Interviewer: This site, on a STAS/SEC14 domain-containing protein, sets oily and aromatic side chains beside exposed charges. How does a nanobody cover the first while accommodating the second?

The target: MNLNPPHNLPSNFKLEKVLETNIGIIYFYGNIVVVEAKEGTTVSHKSGFSTLLQGLAYLGTKPWVYIAHRVQSYSVKPTDYKYLNKVTTLKAMVVVAYSDIARSNAELESKFCKKPFAVFDDLTLAAIWGKQFIK

The starting nanobody, numbered sequentially along its chain: QVKLEESGGGLVQAGRSLRLSCAASEHTVSLYPGGWFRQAPGKERESVAVIDESGSFISYADSVKGRFTISRDNAKKTLYLQMNSLKPEDTAVYYCAAVYRRGIYNYSWGQGTQVTVSS

A model of the two together, with the target as the first chain:
């Protein structure tokens, strides 16, 4: 089944599934998972747990990469990274953000994450970097 | 921050070739995945060709497949883009970008090199 991807990623990153959830839209480019949270949302374990379960059910035992594509302004509860750290199939985290302030905030978040973590200003760089962790 | 420097751009007639190079300022830093991107006036930046650290994963924009070839020289910390059969629609500023590790993973963009293809 072919979907029309909303992102300008290279064509070998094929969009396979889209979940529309209370916190935003989740795009599955195979095992590269792009998360776009809604304007004004607080992303936390409380708000995101059911979405995480749906994603894990879809992914099964496959290793995957979480790309937080921050196109909207929203809040993250950094101490809740402890829950993502326990997800053994999650192999890397990436934040893509488009202002210096947003990237600096993401670098502070990285201190709470025990997975390989990067902050970029380009979605293609993020996808390519992340792919090396799910081979 | 590692500096990336592009070279090889210029004005060229349609159908001809150019070879772009992108060199890192620090030869002791491993470059992870990287690639070539372009931005034409009034358009969003788009990826043209990307390559992973091993060279085993390479991806091209559909518009350049069969005409452009990305390569890397890990000893020289250099990325290359061979651009054959150039068309006016290839006119853009071409940027290289690469991921490197210094503590956390970081990235750099080059300053850009203009490629102009006349009909």
């Amino acid at each position: 089944m072919n979907l029309n991807p909303p992102h300008n990623l290279p064509s070998n990153f094929k969009l396979e599934k889209v979940l529309e959830t209370n916190i935003g839209i989740i795009y599955f480019y195979g095992n590269i998972v792009v998360v776009e949270a809604k304007e004004g949302t607080t992303v936390s374990h409380k708000s995101g747990f059911s979405t995480l379960l749906q994603g894990l059910a879809y992914l099964g035992t496959k290793p995957w990469v979480y790309i937080a594509h921050r196109v909207q302004s929203y809040s993250v509860k950094p101490t809740d990274y402890k829950y993502l750290n326990k997800v053994t199939t999650l192999k890397a985290m990436v934040v893509v953000a488009y202002s210096d302030i947003a990237r600096s905030n993401a670098e502070l978040e990285s201190k709470f994450c025990k997975k390989p973590f990067a902050v970029f200003d380009d979605l293609t760089l993020a996808a390519i970097w992340g792919k090396q962790f799910i081979k | 921050q590692v500096k990336l420097e592009e070279s090889g751009g210029g004005l060229v007639q349609a159908g001809r070739s150019l070879r772009l190079s992108c060199a890192a300022s620090e030869h002791t830093v491993s470059l992870y995945p990287g690639g070539w991107f372009r931005q034409a006036p009034g358009k969003e930046r788009e990826s043209v060709a990307v390559i992973d650290e091993s060279g085993s994963f390479i991806s091209y924009a559909d518009s350049v497949k069969g005409r452009f070839t990305i390569s890397r020289d890990n000893a020289k910390k250099t990325l290359y883009l061979q651009m054959n059969s150039l068309k006016p629609e290839d006119t853009a500023v071409y940027y290289c970008a690469a991921v490197y590790r210094r503590g956390i993973y970081n990235y750099s963009w080059g300053q850009g090199t203009q490629v102009t293809v006349s009909s």

Designer: Every structure and outcome here is computed, not measured. In the starting model, the binder's Pro33, Val50 and Phe57 meet a target helix around Ile128, Trp129 and Lys131. CDR3 lies along the target strand ending at Phe120, and framework Arg45 and Trp109 engage the target's Asp122 and Asp121.

Interviewer: Does Ser54Ala/Tyr107Arg help or hurt?

Designer: It is predicted to hurt. In CDR2, Ser54 only grazes the target's Lys135, whereas Tyr107 in CDR3 rests against the target's Val119, Phe120 and Asp121, hydrogen-bonding to the last. Losing that ring may matter, but the mutations come together and the candidate has no reliable docking arrangement.

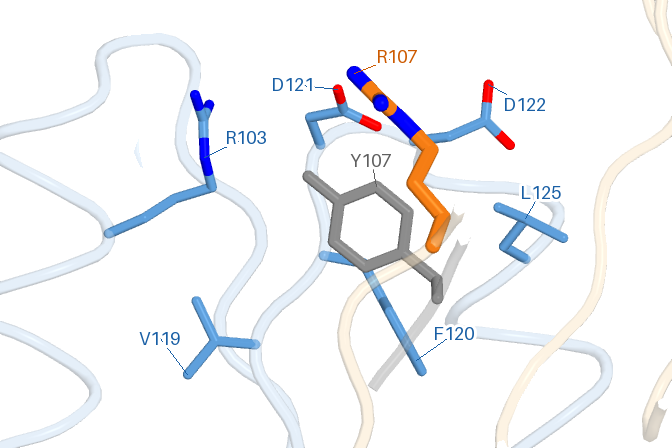
Tyr107Arg overlaid on the earlier pose near target Phe120 and Asp121, with the old side chain gray, the new one orange and target residues blue. In every panel, a dashed line is a polar contact in that particular model; the text goes by what most predictions agree on, which may be fewer bonds.

Interviewer: Does Pro33Phe/Phe57Ser make a better or a worse binder?

Designer: Neither; the prediction stays comparable. Phenylalanine at CDR1 position 33 keeps proline's contacts with the target's Ile128 and Trp129 and adds Gln132. Serine at CDR2 position 57 gives up the target's Asn12, Phe13 and Lys131, and the binder's Ser59 loses its hydrogen bond to Asn12. Gains and losses may cancel, and the starting design remains the current lead.

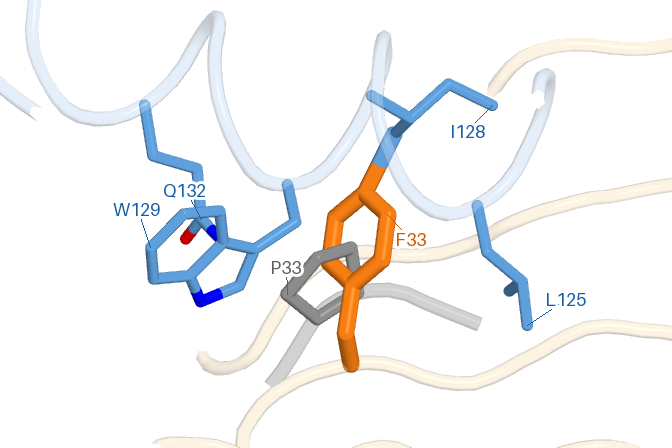
Pro33Phe beside target Ile128, Trp129 and Gln132.

Interviewer: Is Tyr107Arg alone likely to strengthen binding?

Designer: No, it is predicted to weaken it, so this mutation does harm without Ser54Ala. Arginine might seem a partner for the target's Asp121, but the target's Arg103 is also nearby and could repel it. With no trustworthy pose, that remains an inference.

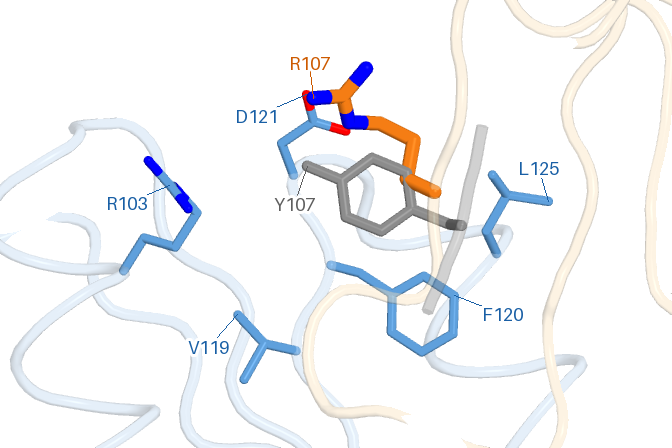
Tyr107Arg near target Arg103, Phe120 and Asp121.

Interviewer: What is the net effect of Val50Lys/Phe57Tyr?

Designer: A predicted net loss. Val50 in CDR2 sits against the target's Ile128, where lysine could bury a charge, while tyrosine adds a hydroxyl to the ring touching the target's Phe13. The complex is too uncertain to separate these effects.

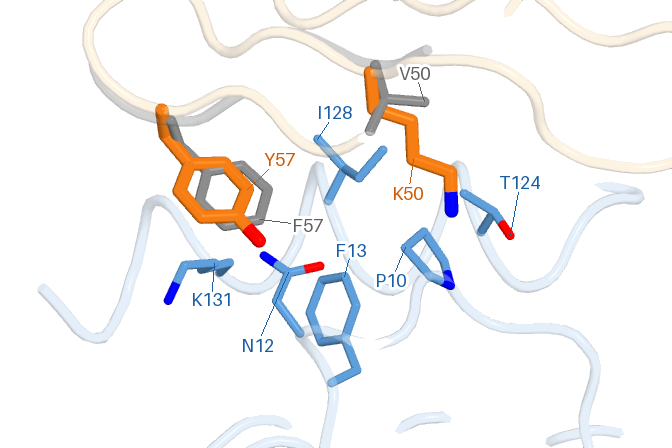
Val50Lys/Phe57Tyr overlaid on the earlier pose near target Phe13, Ile128 and Lys131.

Interviewer: Would Tyr105Met/Tyr107Phe bind more weakly or more strongly than the current lead?

Designer: More weakly, by prediction. Methionine removes a CDR3 ring that meets the target's Trp129 and Phe133, and phenylalanine lacks the hydroxyl that could bond to the target's Asp121. Either might contribute, and the model settles on no dependable pose.

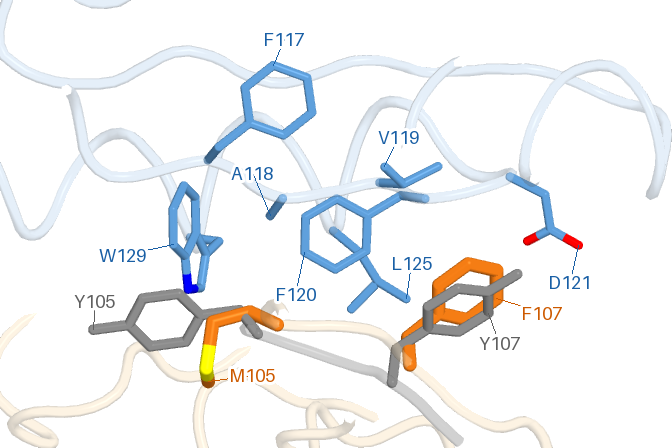
Tyr105Met/Tyr107Phe near target Phe120, Asp121 and Trp129.

Interviewer: Does Tyr107Asp help or hurt?

Designer: It hurts in the prediction. Aspartate may be too short to replace tyrosine's packing against the target's Phe120, while bringing negative charge near the target's Asp121. Its placement is uncertain, so this is only a chemical guess.

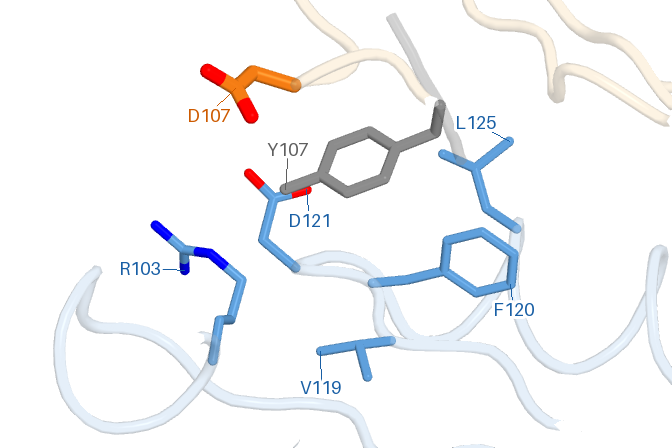
Tyr107Asp overlaid on the earlier pose near target Arg103, Phe120 and Asp121.

Interviewer: Is Ser59Asp/Val99Leu a better or a worse binder?

Designer: A worse one, as modelled. Ser59 in CDR2 hydrogen-bonds to the target's Asn12, and Val99 in CDR3 fits against the target's Phe120 and Trp129. Added charge could disturb the first contact and added bulk the second, but no convincing pose emerges to decide.

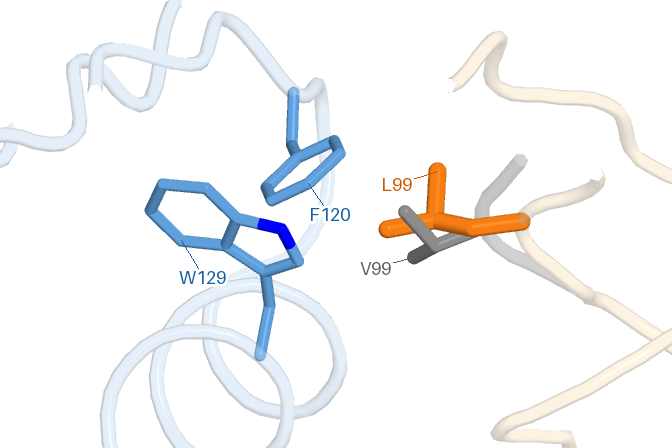
Val99Leu overlaid on the earlier pose beside target Phe120 and Trp129.

Interviewer: Is Tyr107Glu likely to strengthen binding?

Designer: Yes, the predicted gain is large, and this becomes the current lead. Glutamate keeps contact with the target's Phe120 and Asp121, trades Val119 for Leu125, hydrogen-bonds to Asp121's backbone and forms a salt bridge with the target's Arg103. The binder's Val50 also gains the target's Thr124, though Ala97 loses Leu125.

Glutamate is one carbon longer than aspartate, which plausibly lets it pack and reach these polar partners at once. That seems to outweigh the like charge of Asp121 nearby.

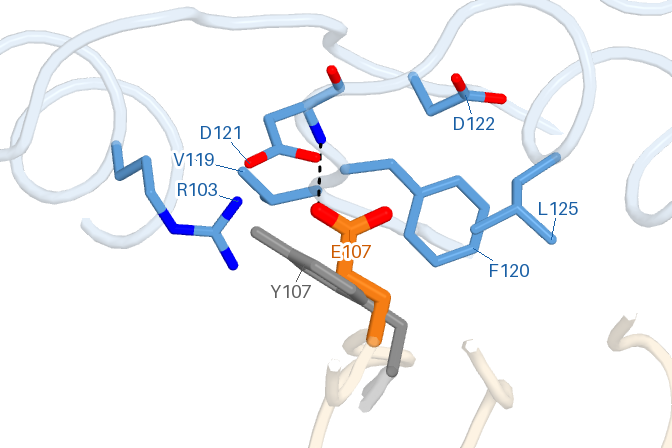
Tyr107Glu among target Arg103, Phe120, Asp121 and Leu125.

Interviewer: What is the net effect of adding Ile58Thr/Asn106Ser?

Designer: A net loss in predicted binding. CDR2 position 58 has no lasting target contact with either side chain. In CDR3, Asn106 skims the target's Arg103, Glu107, Val119 and Phe120, and serine skims only the last two. The binder's Val50 loses the target's Thr124, but these small shifts offer little explanation.

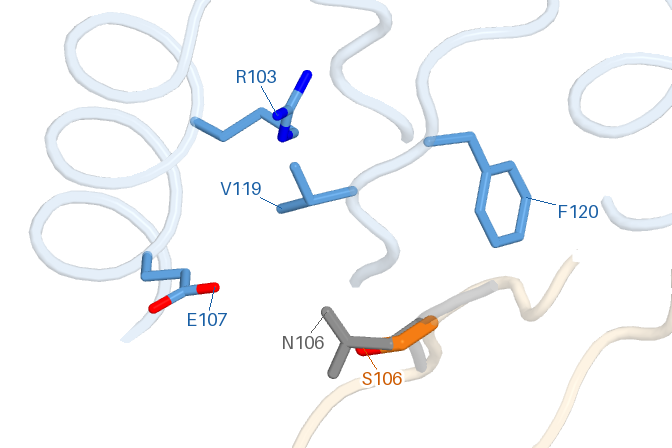
Asn106Ser near target Arg103, Glu107, Val119 and Phe120.

Interviewer: Would Val99Phe bind more weakly or more strongly?

Designer: Much more weakly, the prediction says. In the current lead, valine touches the target's Phe120; phenylalanine adds Leu125 and Trp129, while the binder's Val50 loses Thr124. The ring may wedge the surfaces out of their preferred fit. Touching more hydrophobic residues need not improve an interface.

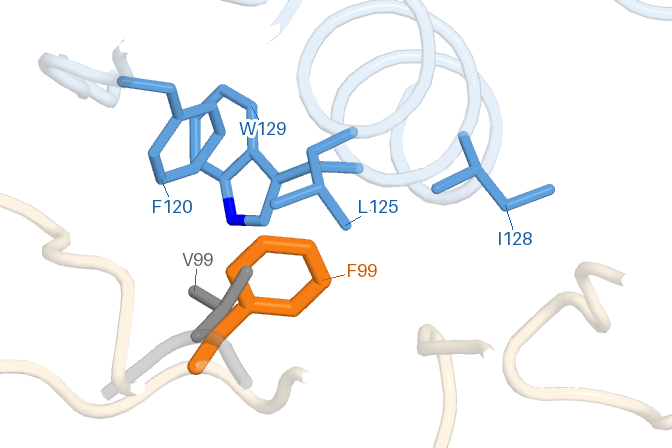
Val99Phe among target Phe120, Leu125 and Trp129.

Interviewer: Does Ser30Arg/Asn106Ser help or hurt?

Designer: It is predicted to help, and both mutations join Tyr107Glu in the current lead. CDR1 position 30 makes no steady target contact before or after, and Ser106 again only brushes the target's Val119 and Phe120. The gains lie elsewhere: the binder's Asp52 meets Ile128, its Tyr105 meets Phe133, and its framework Lys65 hydrogen-bonds to Ser11. The effect looks indirect, and since neither mutation appears alone, neither earns the credit.

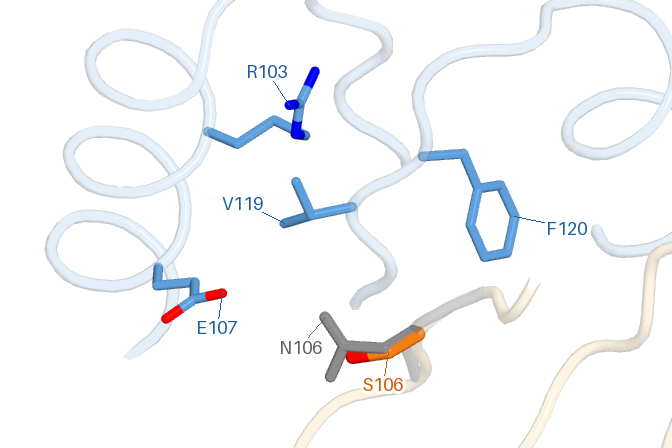
Asn106Ser near target Arg103, Glu107, Val119 and Phe120.

Interviewer: Does Tyr105Met on its own give a better or a worse binder?

Designer: A far worse one, computationally. Tyr105 pairs its backbone with the target's Phe117 and Val119 and packs against Ala118, Trp129 and Phe133. Methionine loses the Phe117 hydrogen bond and the Phe133 contact. The flat ring probably both covers the aromatic patch and steadies CDR3 along the strand. The binder's Glu107 regains a salt bridge to the target's Arg103, absent in the current lead, but that does not compensate.

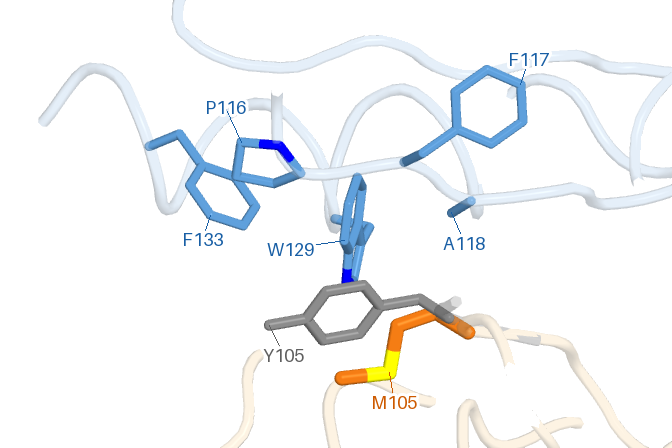
Tyr105Met beside target Phe117, Ala118, Trp129 and Phe133.

Interviewer: Is Asp52Tyr likely to strengthen binding?

Designer: No, it is expected to weaken it greatly. Asp52 in CDR2 lies against the target's Ile128. There may be no room for a ring, or the carboxylate may support the loop; without a credible pose, the cause stays open.

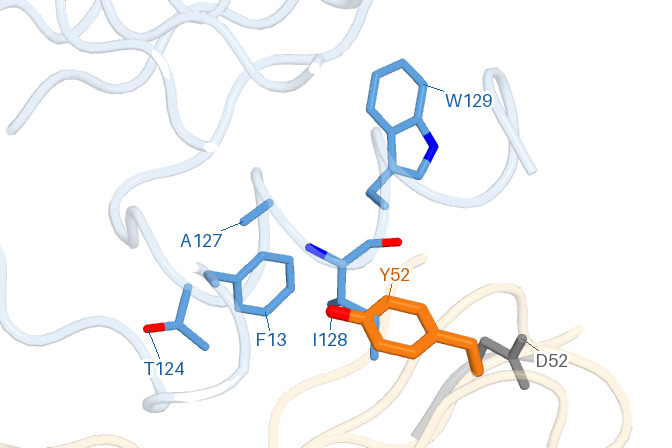
Asp52Tyr overlaid on the earlier pose near target Phe13, Ile128 and Trp129.

Interviewer: What is the net effect of Asp52Leu/Phe57Thr?

Designer: A large predicted loss. Leucine, though hydrophobic, hardly reaches the target's Ile128, and threonine surrenders Phe57's contacts with the target's Phe13, Ile128 and Lys131. Farther away, the binder's Arg45 loses its salt bridge and backbone hydrogen bond to the target's Asp121, suggesting that the whole nanobody shifts. The blame cannot be divided between the mutations.

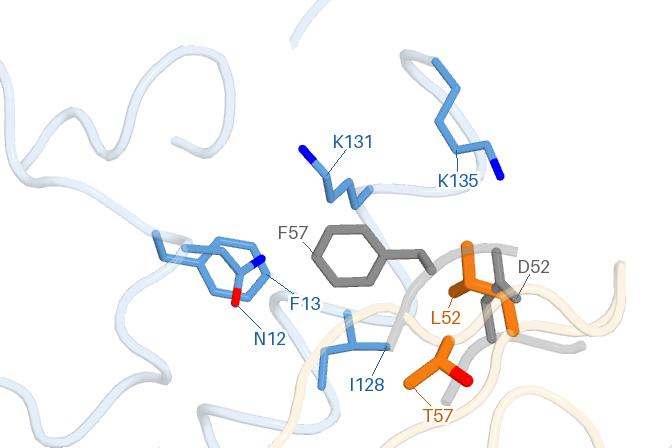
Asp52Leu/Phe57Thr near target Phe13, Ile128 and Lys131.

Interviewer: Would the reversion Glu107Tyr bind more weakly or more strongly?

Designer: More weakly, according to the prediction. Tyrosine packs against the same target residues, Phe120, Asp121 and Leu125, and hydrogen-bonds to Arg103 and Asp121. However, glutamate's bond to the Asp121 backbone goes, as do both links from the binder's Arg45 to Asp121. Since the current lead lacks the Arg103 salt bridge, glutamate's advantage may lie more in accommodating this polar network.

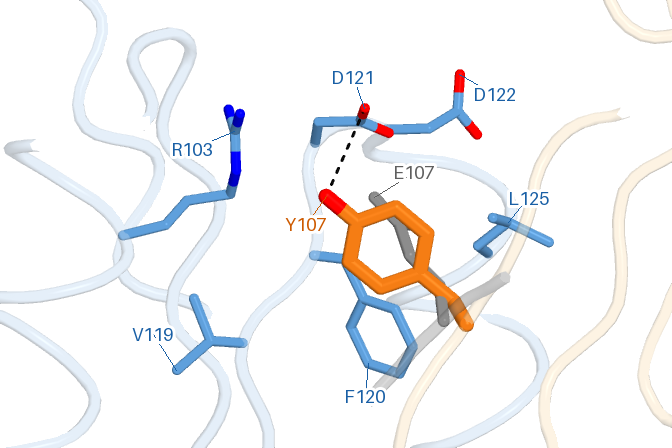
Glu107Tyr among target Arg103, Phe120, Asp121 and Leu125.

Interviewer: Which design comes out best overall?

Designer: The one carrying Ser30Arg/Asn106Ser/Tyr107Glu, with a confidently modelled interface and far better predicted binding than the start.

Its sequence: QVKLEESGGGLVQAGRSLRLSCAASEHTVRLYPGGWFRQAPGKERESVAVIDESGSFISYADSVKGRFTISRDNAKKTLYLQMNSLKPEDTAVYYCAAVYRRGIYSESWGQGTQVTVSS

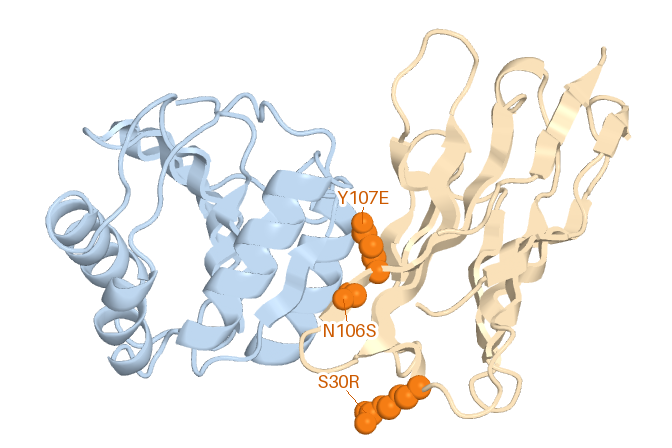
The whole final complex, with the target pale blue, the binder pale orange and the side chains that differ from the start as orange spheres.

Interviewer: What does this target want from a binder?

Designer: The predictions favor glutamate at binder position 107, beside the target's Asp121, over tyrosine, aspartate or arginine, with framework Arg45 and Trp109 engaging the target's Asp121 and Asp122. They favor Tyr105's ring against the target's Trp129 and Phe133, with its backbone paired to the strand, and a compact valine at 99 against the target's Phe120.

Around the target's Ile128, they favor keeping the binder's Val50, Asp52 and Phe57, though the evidence for 50 and 57 comes only from paired mutations. The binder's Ser59, Asp62 and Lys65 supply hydrogen bonds to the target's Asn12 and Ser11, and its Arg30 and Ser106 are supported only as a pair. What the predictions argue against is a large ring at 52 or 99, removing the ring at 105, and choosing a charge at 107 without considering its reach.